# Side-chain substitutions in a minibinder against a DUF3846 domain-containing protein

The surface covered by the binder lay toward the C-terminal end of the target, a DUF3846 domain-containing protein from Eubacteriales. It comprised two strand segments, the loop joining them, and the helix and tail that follow. All structures and binding outcomes described here came from computational prediction, and none was measured.

Target sequence: MSNENKIRILYVQPGKYPEERFVSNELHPLQQLVGGYMQAVYPWSKDKVALVCNDSGKVDGLPLNRYIEDYDVIAGNFFICGFSVEEFCSLTDKQFRYYEKLFRDPELFLPTPIGIMPMKCTPDQYKRLMQERNTANRGER

Starting binder sequence: SKLEELKKEQRAVKHATWGGEDDVLILEFSIKKITVLVEEEKDKENKKKKKAMKKKLEDLYKIYSKKWKKFKKKLKKVKKKVEEAEN

Structure prediction before any mutation:
Amino acid sequence: MSNENKIRILYVQPGKYPEERFVSNELHPLQQLVGGYMQAVYPWSKDKVALVCNDSGKVDGLPLNRYIEDYDVIAGNFFICGFSVEEFCSLTDKQFRYYEKLFRDPELFLPTPIGIMPMKCTPDQYKRLMQERNTANRGER
Amino acid sequence: SKLEELKKEQRAVKHATWGGEDDVLILEFSIKKITVLVEEEKDKENKKKKKAMKKKLEDLYKIYSKKWKKFKKKLKKVKKKVEEAEN
């Protein structure tokens, strides 16, 4: 059956609401989701889930996606999946609902003297405000 | 030469405010975007969050105003020295 090796994940992209996806639990399909080599991290020690992102996303200048409390900011696309016996697996319904709510709103990452400030917004606000260019940045790219 | 040293100082002043005058303008842009987010927040349950965001915005604006004043003052000082050296 074409779905026997598929796992249920939460897929999170910059500027967008998270999406449910059913993907093949194989190297190449998973790498395509994050746009390169994968990095798995485990920011929630009491839950059996993995956050999987691009392992060089910040260095490659991928757009900042979401801030993870007590961990770091994630650059580029990422997904949340279950983790059991050192394997990725499907999210349970409880896990999916929790992380969908946690990552519901897109975030703008705005530079300030006290650091980059994540600000929750809607996808429409993200598109509009991300396309506004800072005048000072045009000459330095 | 003395002129080259002053022009080097002028460039340094432009970069000393967390990367120069461009960073002051970038903060201004960030403040404007945060202002839009605050003004457009319509969720009734977010009134307390909107107030907290407004407070953060006020604090950032104080920082911006103070740094802008300091930056312009330093830049005017160095610019006068460069103009005097060129004459």

The 87-residue starting design could not be placed on the target with confidence. Each variant was built on and compared with the baseline, meaning the best design up to that point. Substitutions always refer to the binder, and residues numbered above 100 belong to the target.

## 1. Lys33→Arg/Glu40→Val

Lys33→Arg/Glu40→Val ranked lower than the starting design. Both positions lay in the binder's first helix, where one substitution kept a positive charge and the other removed a negative one. Neither design had a reliable pose, so contacts could not explain the difference.

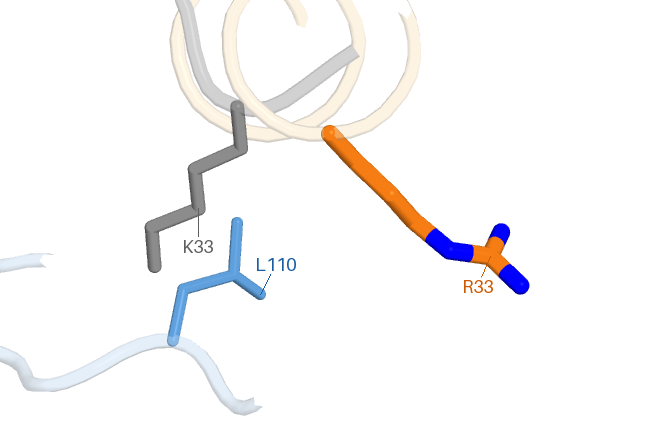
Lys33→Arg near target Leu110, with the old side chain in gray, the new one in orange and target residues in blue. The close-ups each come from a single predicted structure, whose polar contacts are dashed; the text counts only contacts that most of the models share.

## 2. Ile26→Ala/Ser65→Gly

With Ile26→Ala/Ser65→Gly, the modelled interaction became stronger, and this variant became the baseline. A pose could now be assigned, in which Ala26 of the first helix grazed target Pro111 and Gly65 of the second made no consistent contact. Removing bulk may have let the binder settle against the target, but neither substitution could be credited individually.

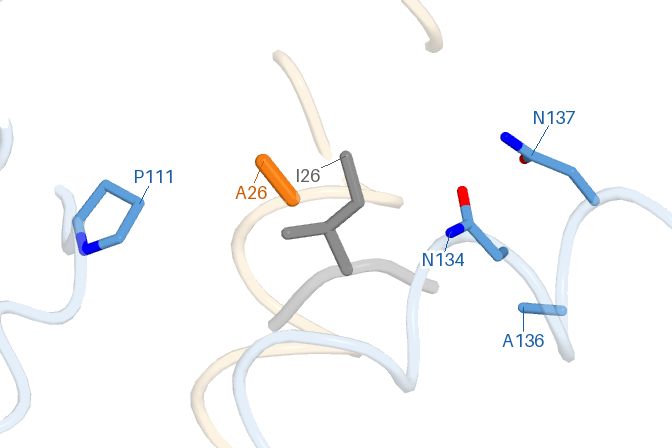
Ile26→Ala with target Pro111, Asn134, Ala136 and Asn137.

## 3. Leu37→Phe/Lys49→Gly

The Leu37→Phe/Lys49→Gly variant was a far poorer predicted binder and had no dependable pose. Leu37, in the first helix, had nestled among target Leu108, Met119, Gln125 and Leu129, while Lys49, in the second, only brushed Lys120. An aromatic ring could have crowded that site, and glycine could have loosened the helix.

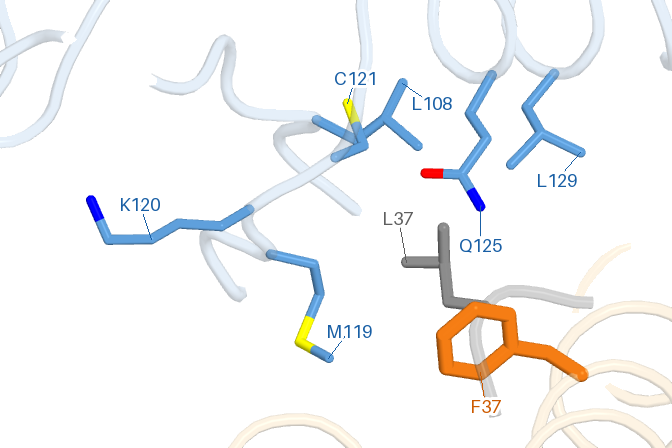
Leu37→Phe with target Leu108, Met119, Gln125 and Leu129.

## 4. Phe29→Ile

Phe29→Ile had a strongly negative predicted effect. The ring of Phe29 had rested on Ala136 of the target helix, whereas the variant could not be placed reliably. Isoleucine, although hydrophobic, probably lacked the reach and flat face needed to cover so small a residue.

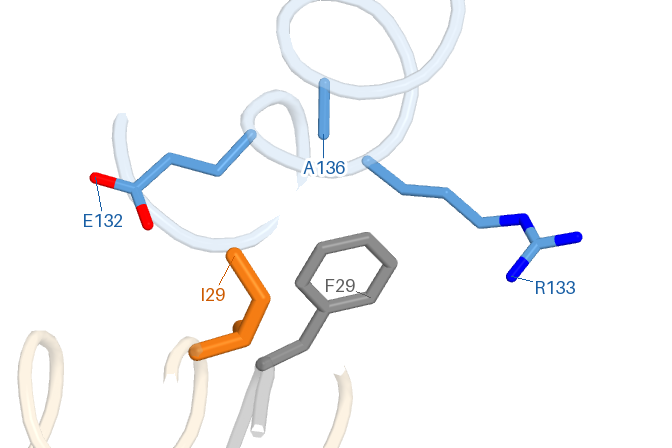
Phe29→Ile with target Glu132, Arg133 and Ala136.

## 5. Ile34→Glu

Ile34→Glu ranked far below the baseline. From the first helix, Ile34 had lain against Leu110 and Met119 on the target strands. Burying a carboxylate against nonpolar side chains is costly, which may explain why no convincing pose remained.

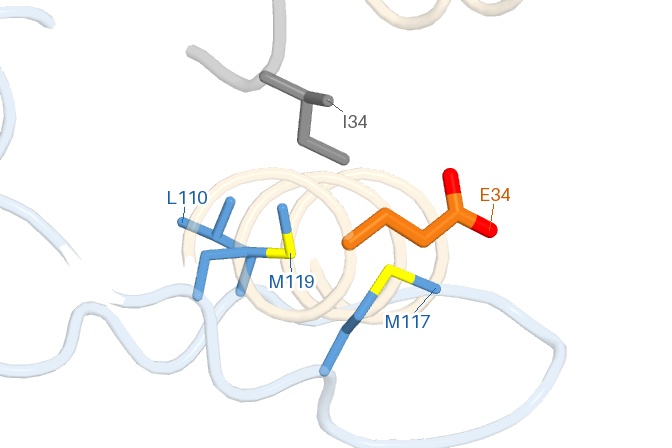
Ile34→Glu with target Leu110, Met117 and Met119.

## 6. Val36→Ala/Glu40→Arg

The modelled interaction weakened sharply with Val36→Ala/Glu40→Arg, and the pose became uncertain. Val36 had touched target Leu129, and Glu40 had formed a hydrogen bond to Gln125 and a salt bridge with Arg128. Reduced packing and a like charge facing Arg128 were both plausible causes.

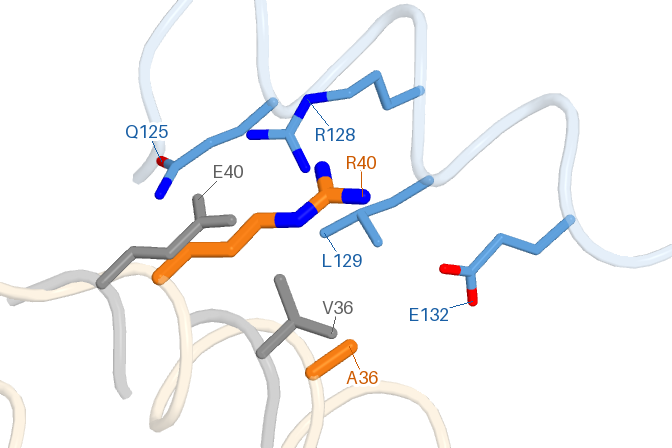
Val36→Ala/Glu40→Arg with target Gln125, Arg128, Leu129 and Glu132.

## 7. Val36→Ile

Val36→Ile gave a poorer predicted binder. Isoleucine added just one methylene group to the side chain that had met target Leu129, yet the pose was no longer secure. This suggested little spare room against the target helix.

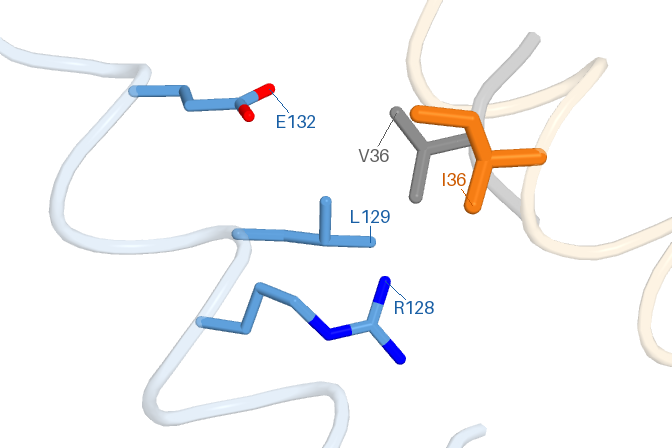
Val36→Ile with target Arg128, Leu129 and Glu132.

## 8. Leu37→Ala/Ile63→Tyr

For Leu37→Ala/Ile63→Tyr, the predicted effect was markedly negative, with no trustworthy pose. Alanine probably left a gap between target Met119 and Leu129, while tyrosine added bulk where Ile63, in the second helix, had met loop residue Pro113. Their contributions could not be separated.

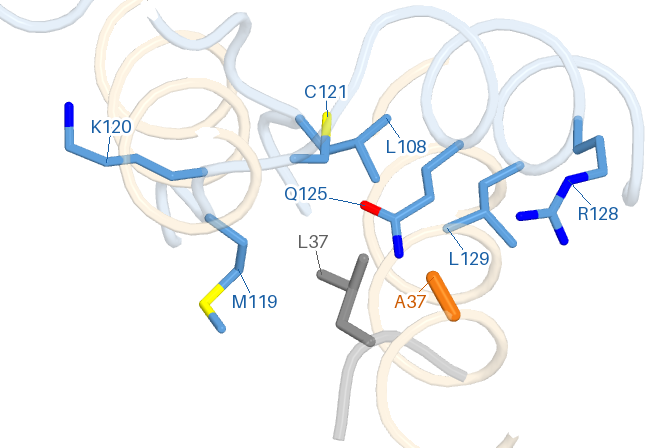
Leu37→Ala with target Leu108, Met119, Gln125 and Leu129.

## 9. Glu40→Leu

Glu40→Leu ranked much lower and left the binder's position unresolved. Leucine could neither accept a hydrogen bond from target Gln125 nor pair with Arg128. Losing these interactions therefore appeared to be damaging even without charge reversal.

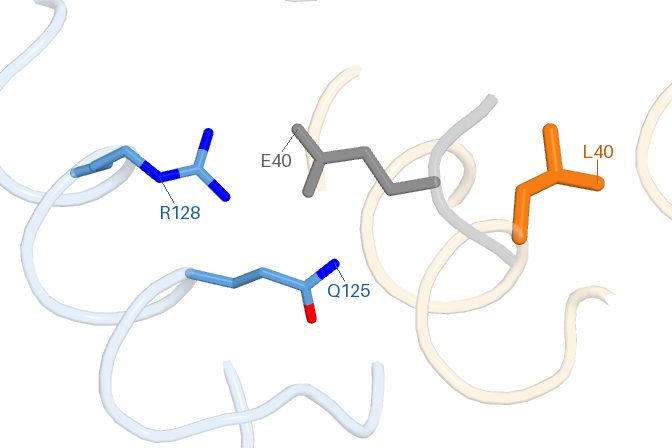
Glu40→Leu with target Gln125 and Arg128.

## 10. Lys49→Met

Lys49→Met made the modelled interaction much weaker. Methionine preserved a long, flexible side chain without the charge, but no reliable pose was found. The marginal contact between Lys49 and target Lys120 did not explain so large an effect.

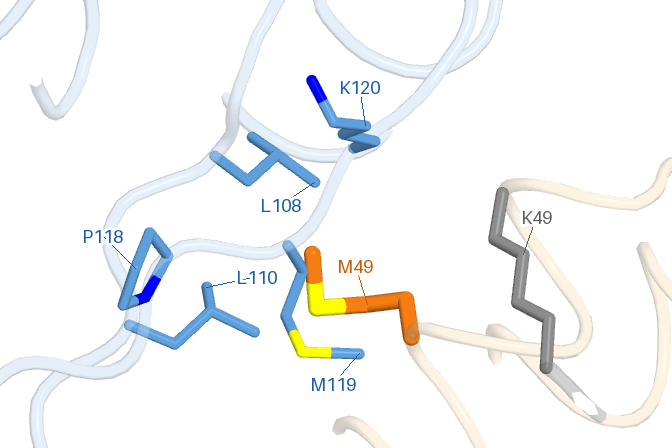
Lys49→Met with target Pro118, Met119 and Lys120.

## 11. Ile34→Glu/Leu37→Ile

Ile34→Glu/Leu37→Ile was a much poorer predicted binder, without a settled pose. Both original side chains had contacted target Met119 and its nonpolar neighbours. Because Ile34→Glu alone had caused a large drop, the result said little about isoleucine at position 37.

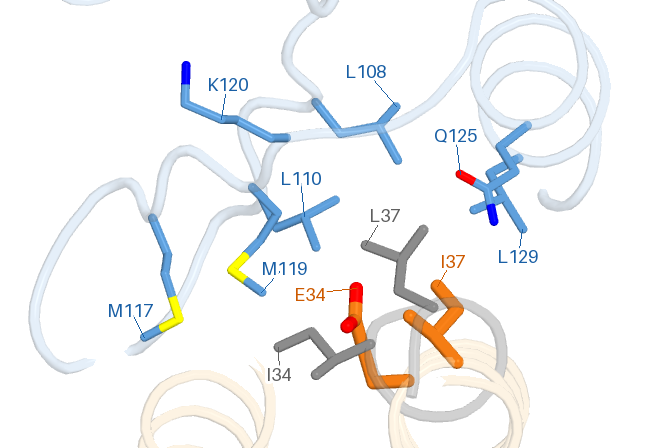
Ile34→Glu/Leu37→Ile with target Leu108, Leu110, Met119 and Leu129.

## 12. Lys33→Arg

The predicted effect of Lys33→Arg alone was negative. Lys33 had laid its aliphatic chain against target Leu110 and Leu129 and donated a hydrogen bond to the Leu129 backbone. Arginine kept the charge but not a credible pose, perhaps because its broader guanidinium group fitted this arrangement less well.

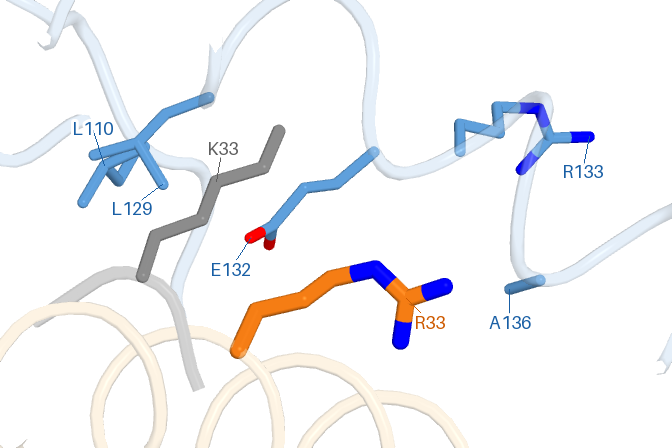
Lys33→Arg with target Leu110, Leu129, Glu132 and Arg133.

## 13. Leu27→Glu/Lys56→Phe

Leu27→Glu/Lys56→Phe fell far down the ranking, and its placement was uncertain. Leu27 of the first helix had contacted target Pro113, and Lys56 of the second had leaned on Met117. Either a charge beside the proline or a rigid ring beside the methionine could have been responsible.

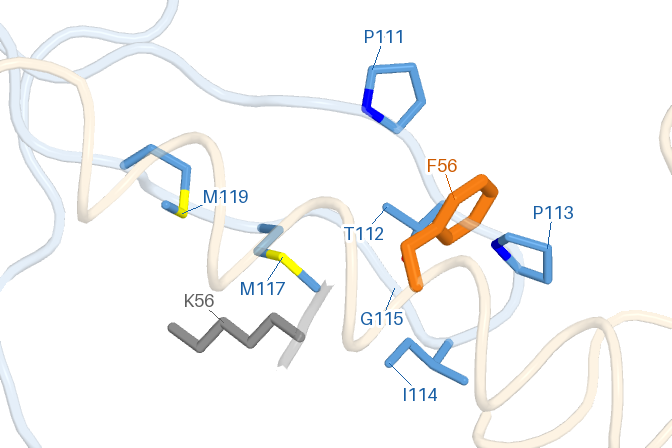
Lys56→Phe with target Pro113, Ile114, Met117 and Met119.

## 14. Ile34→Ala

With Ile34→Ala, the modelled interaction was far weaker and no firm pose emerged. Alanine introduced no charge but was probably too short to reach target Leu110 and Met119. The position thus seemed to need hydrophobic bulk.

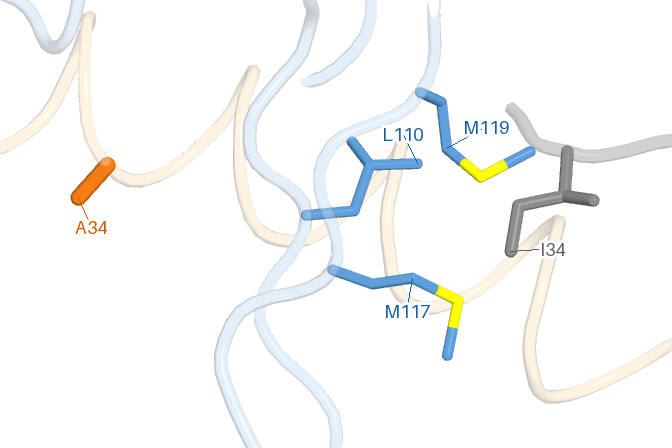
Ile34→Ala with target Leu110, Met117 and Met119.

## 15. Leu37→Gln

Leu37→Gln ranked far lower, without a dependable pose. Glutamine is close to leucine in size, but would bring a polar amide among target Leu108, Met119 and Leu129. This single substitution suggested that nonpolar character mattered at position 37.

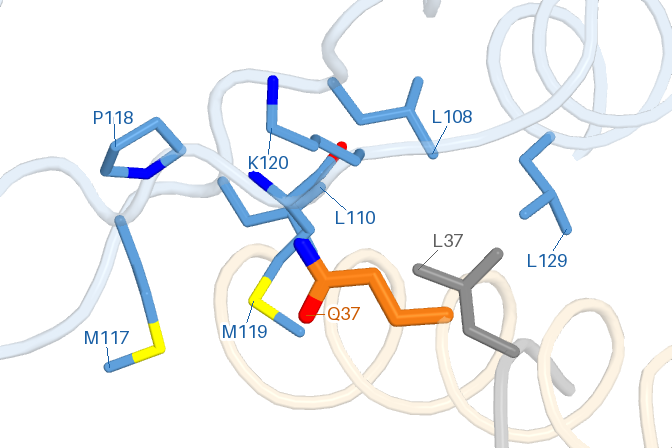
Leu37→Gln with target Leu108, Leu110, Met119 and Leu129.

## 16. Met53→Val

Met53→Val produced a far better predicted binder and became the baseline. Met53, in the second helix, had contacted target Met119, whereas the shorter valine met both Met117 and Met119. The pose also shifted: binder Asp22 gained a salt bridge with Arg141, Asp23 reached Pro113, and Leu27 reached Thr112. Binder Leu60 lost its contact with Thr112, and Ile63 and Lys67 withdrew from Pro113. The compact side chain may have allowed both helices to seat more favorably.

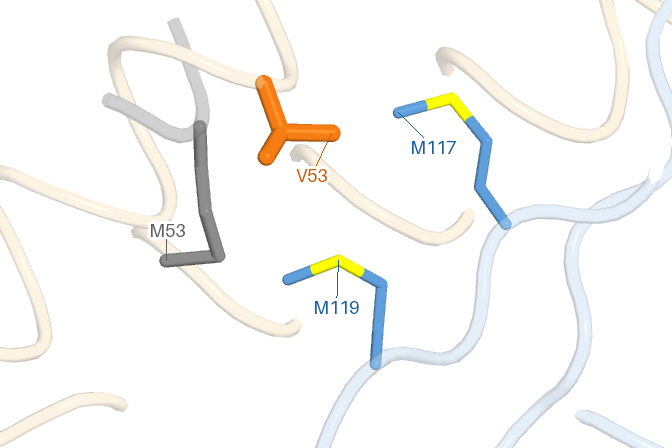
Met53→Val with target Met117 and Met119.

## 17. Ile34→Gln

On the baseline carrying Val53, Ile34→Gln had a large negative predicted effect. The packing of Ile34 against target Leu110 and Met119 gave way to an ill-defined pose. Together with glutamate and alanine, this neutral polar replacement pointed to a need for both size and hydrophobicity.

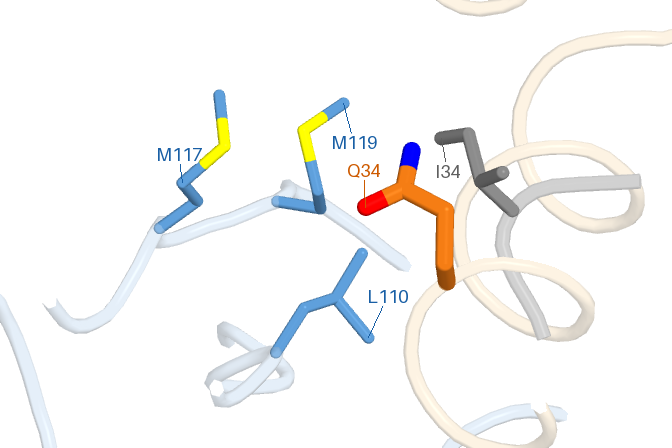
Ile34→Gln with target Leu110, Met117 and Met119.

## 18. Trp18→Tyr/Leu25→Phe

Trp18→Tyr/Leu25→Phe ranked about level with the baseline and was not retained. In the first helix, Trp18 and Leu25 had rested against target Arg141 and Arg138, respectively, and neither replacement kept a persistent contact. This packing against the target's tail apparently contributed little.

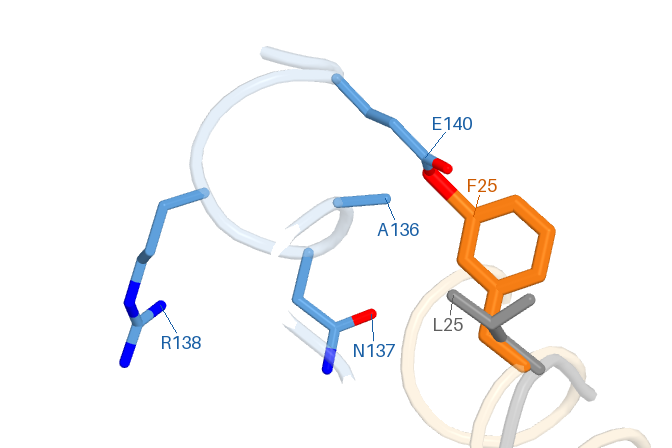
Leu25→Phe with target Ala136, Asn137, Arg138 and Glu140.

## 19. Glu40→Met

The modelled interaction became much weaker with Glu40→Met, and the pose could not be assigned. Methionine offered similar length but no carboxylate to engage target Gln125 and Arg128. As with leucine, the loss of those polar interactions was the likely cause.

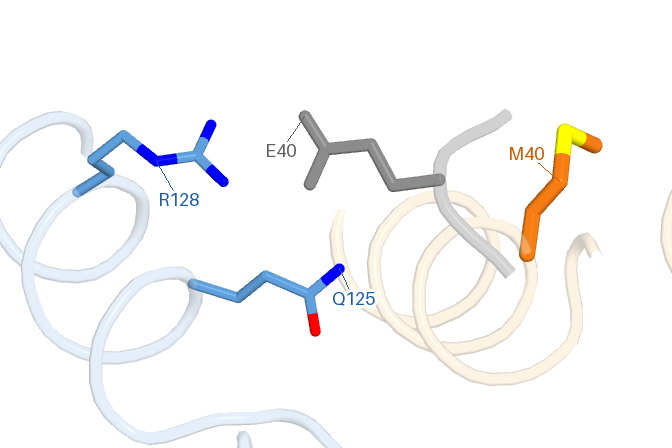
Glu40→Met with target Gln125 and Arg128.

## Final design and preferences of the target

The best design was variant 16, which carried Ile26→Ala/Met53→Val/Ser65→Gly. It ranked far higher than the starting design and had a confidently predicted interface.

Final binder sequence: SKLEELKKEQRAVKHATWGGEDDVLALEFSIKKITVLVEEEKDKENKKKKKAVKKKLEDLYKIYGKKWKKFKKKLKKVKKKVEEAEN

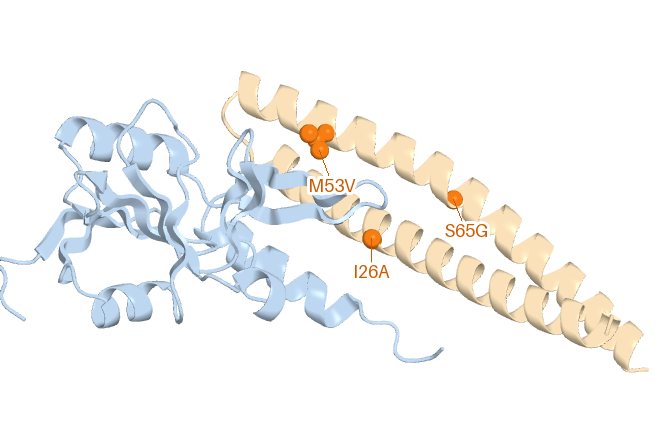
The final complex, with the target in pale blue, the binder in pale orange and side chains that differ from the start as orange spheres.

The predictions favored a closely fitted hydrophobic core on target Leu108, Leu110, Met117, Met119 and Leu129. In the binder, this meant sizeable aliphatic side chains at Ile34 and Leu37 and compact valines at positions 36 and 53, with the aromatic Phe29 covering target Ala136. Around the core, they favored lysine at position 33, reaching the Leu129 backbone, and glutamate at position 40, facing Gln125 and Arg128. Lys49 was also preferred, for reasons that remained unclear, and the small Ala26 and Gly65 were supported only as a pair.

The predictions disfavored polar residues at positions 34 and 37, truncation at 34, extra bulk at 33, 36 or 53, isoleucine at 29, and hydrophobic replacements for Glu40. Packing against the tail residues Arg138 and Arg141 appeared more tolerant of change, although the salt bridges made to them by binder Glu21 and Asp22 were not tested.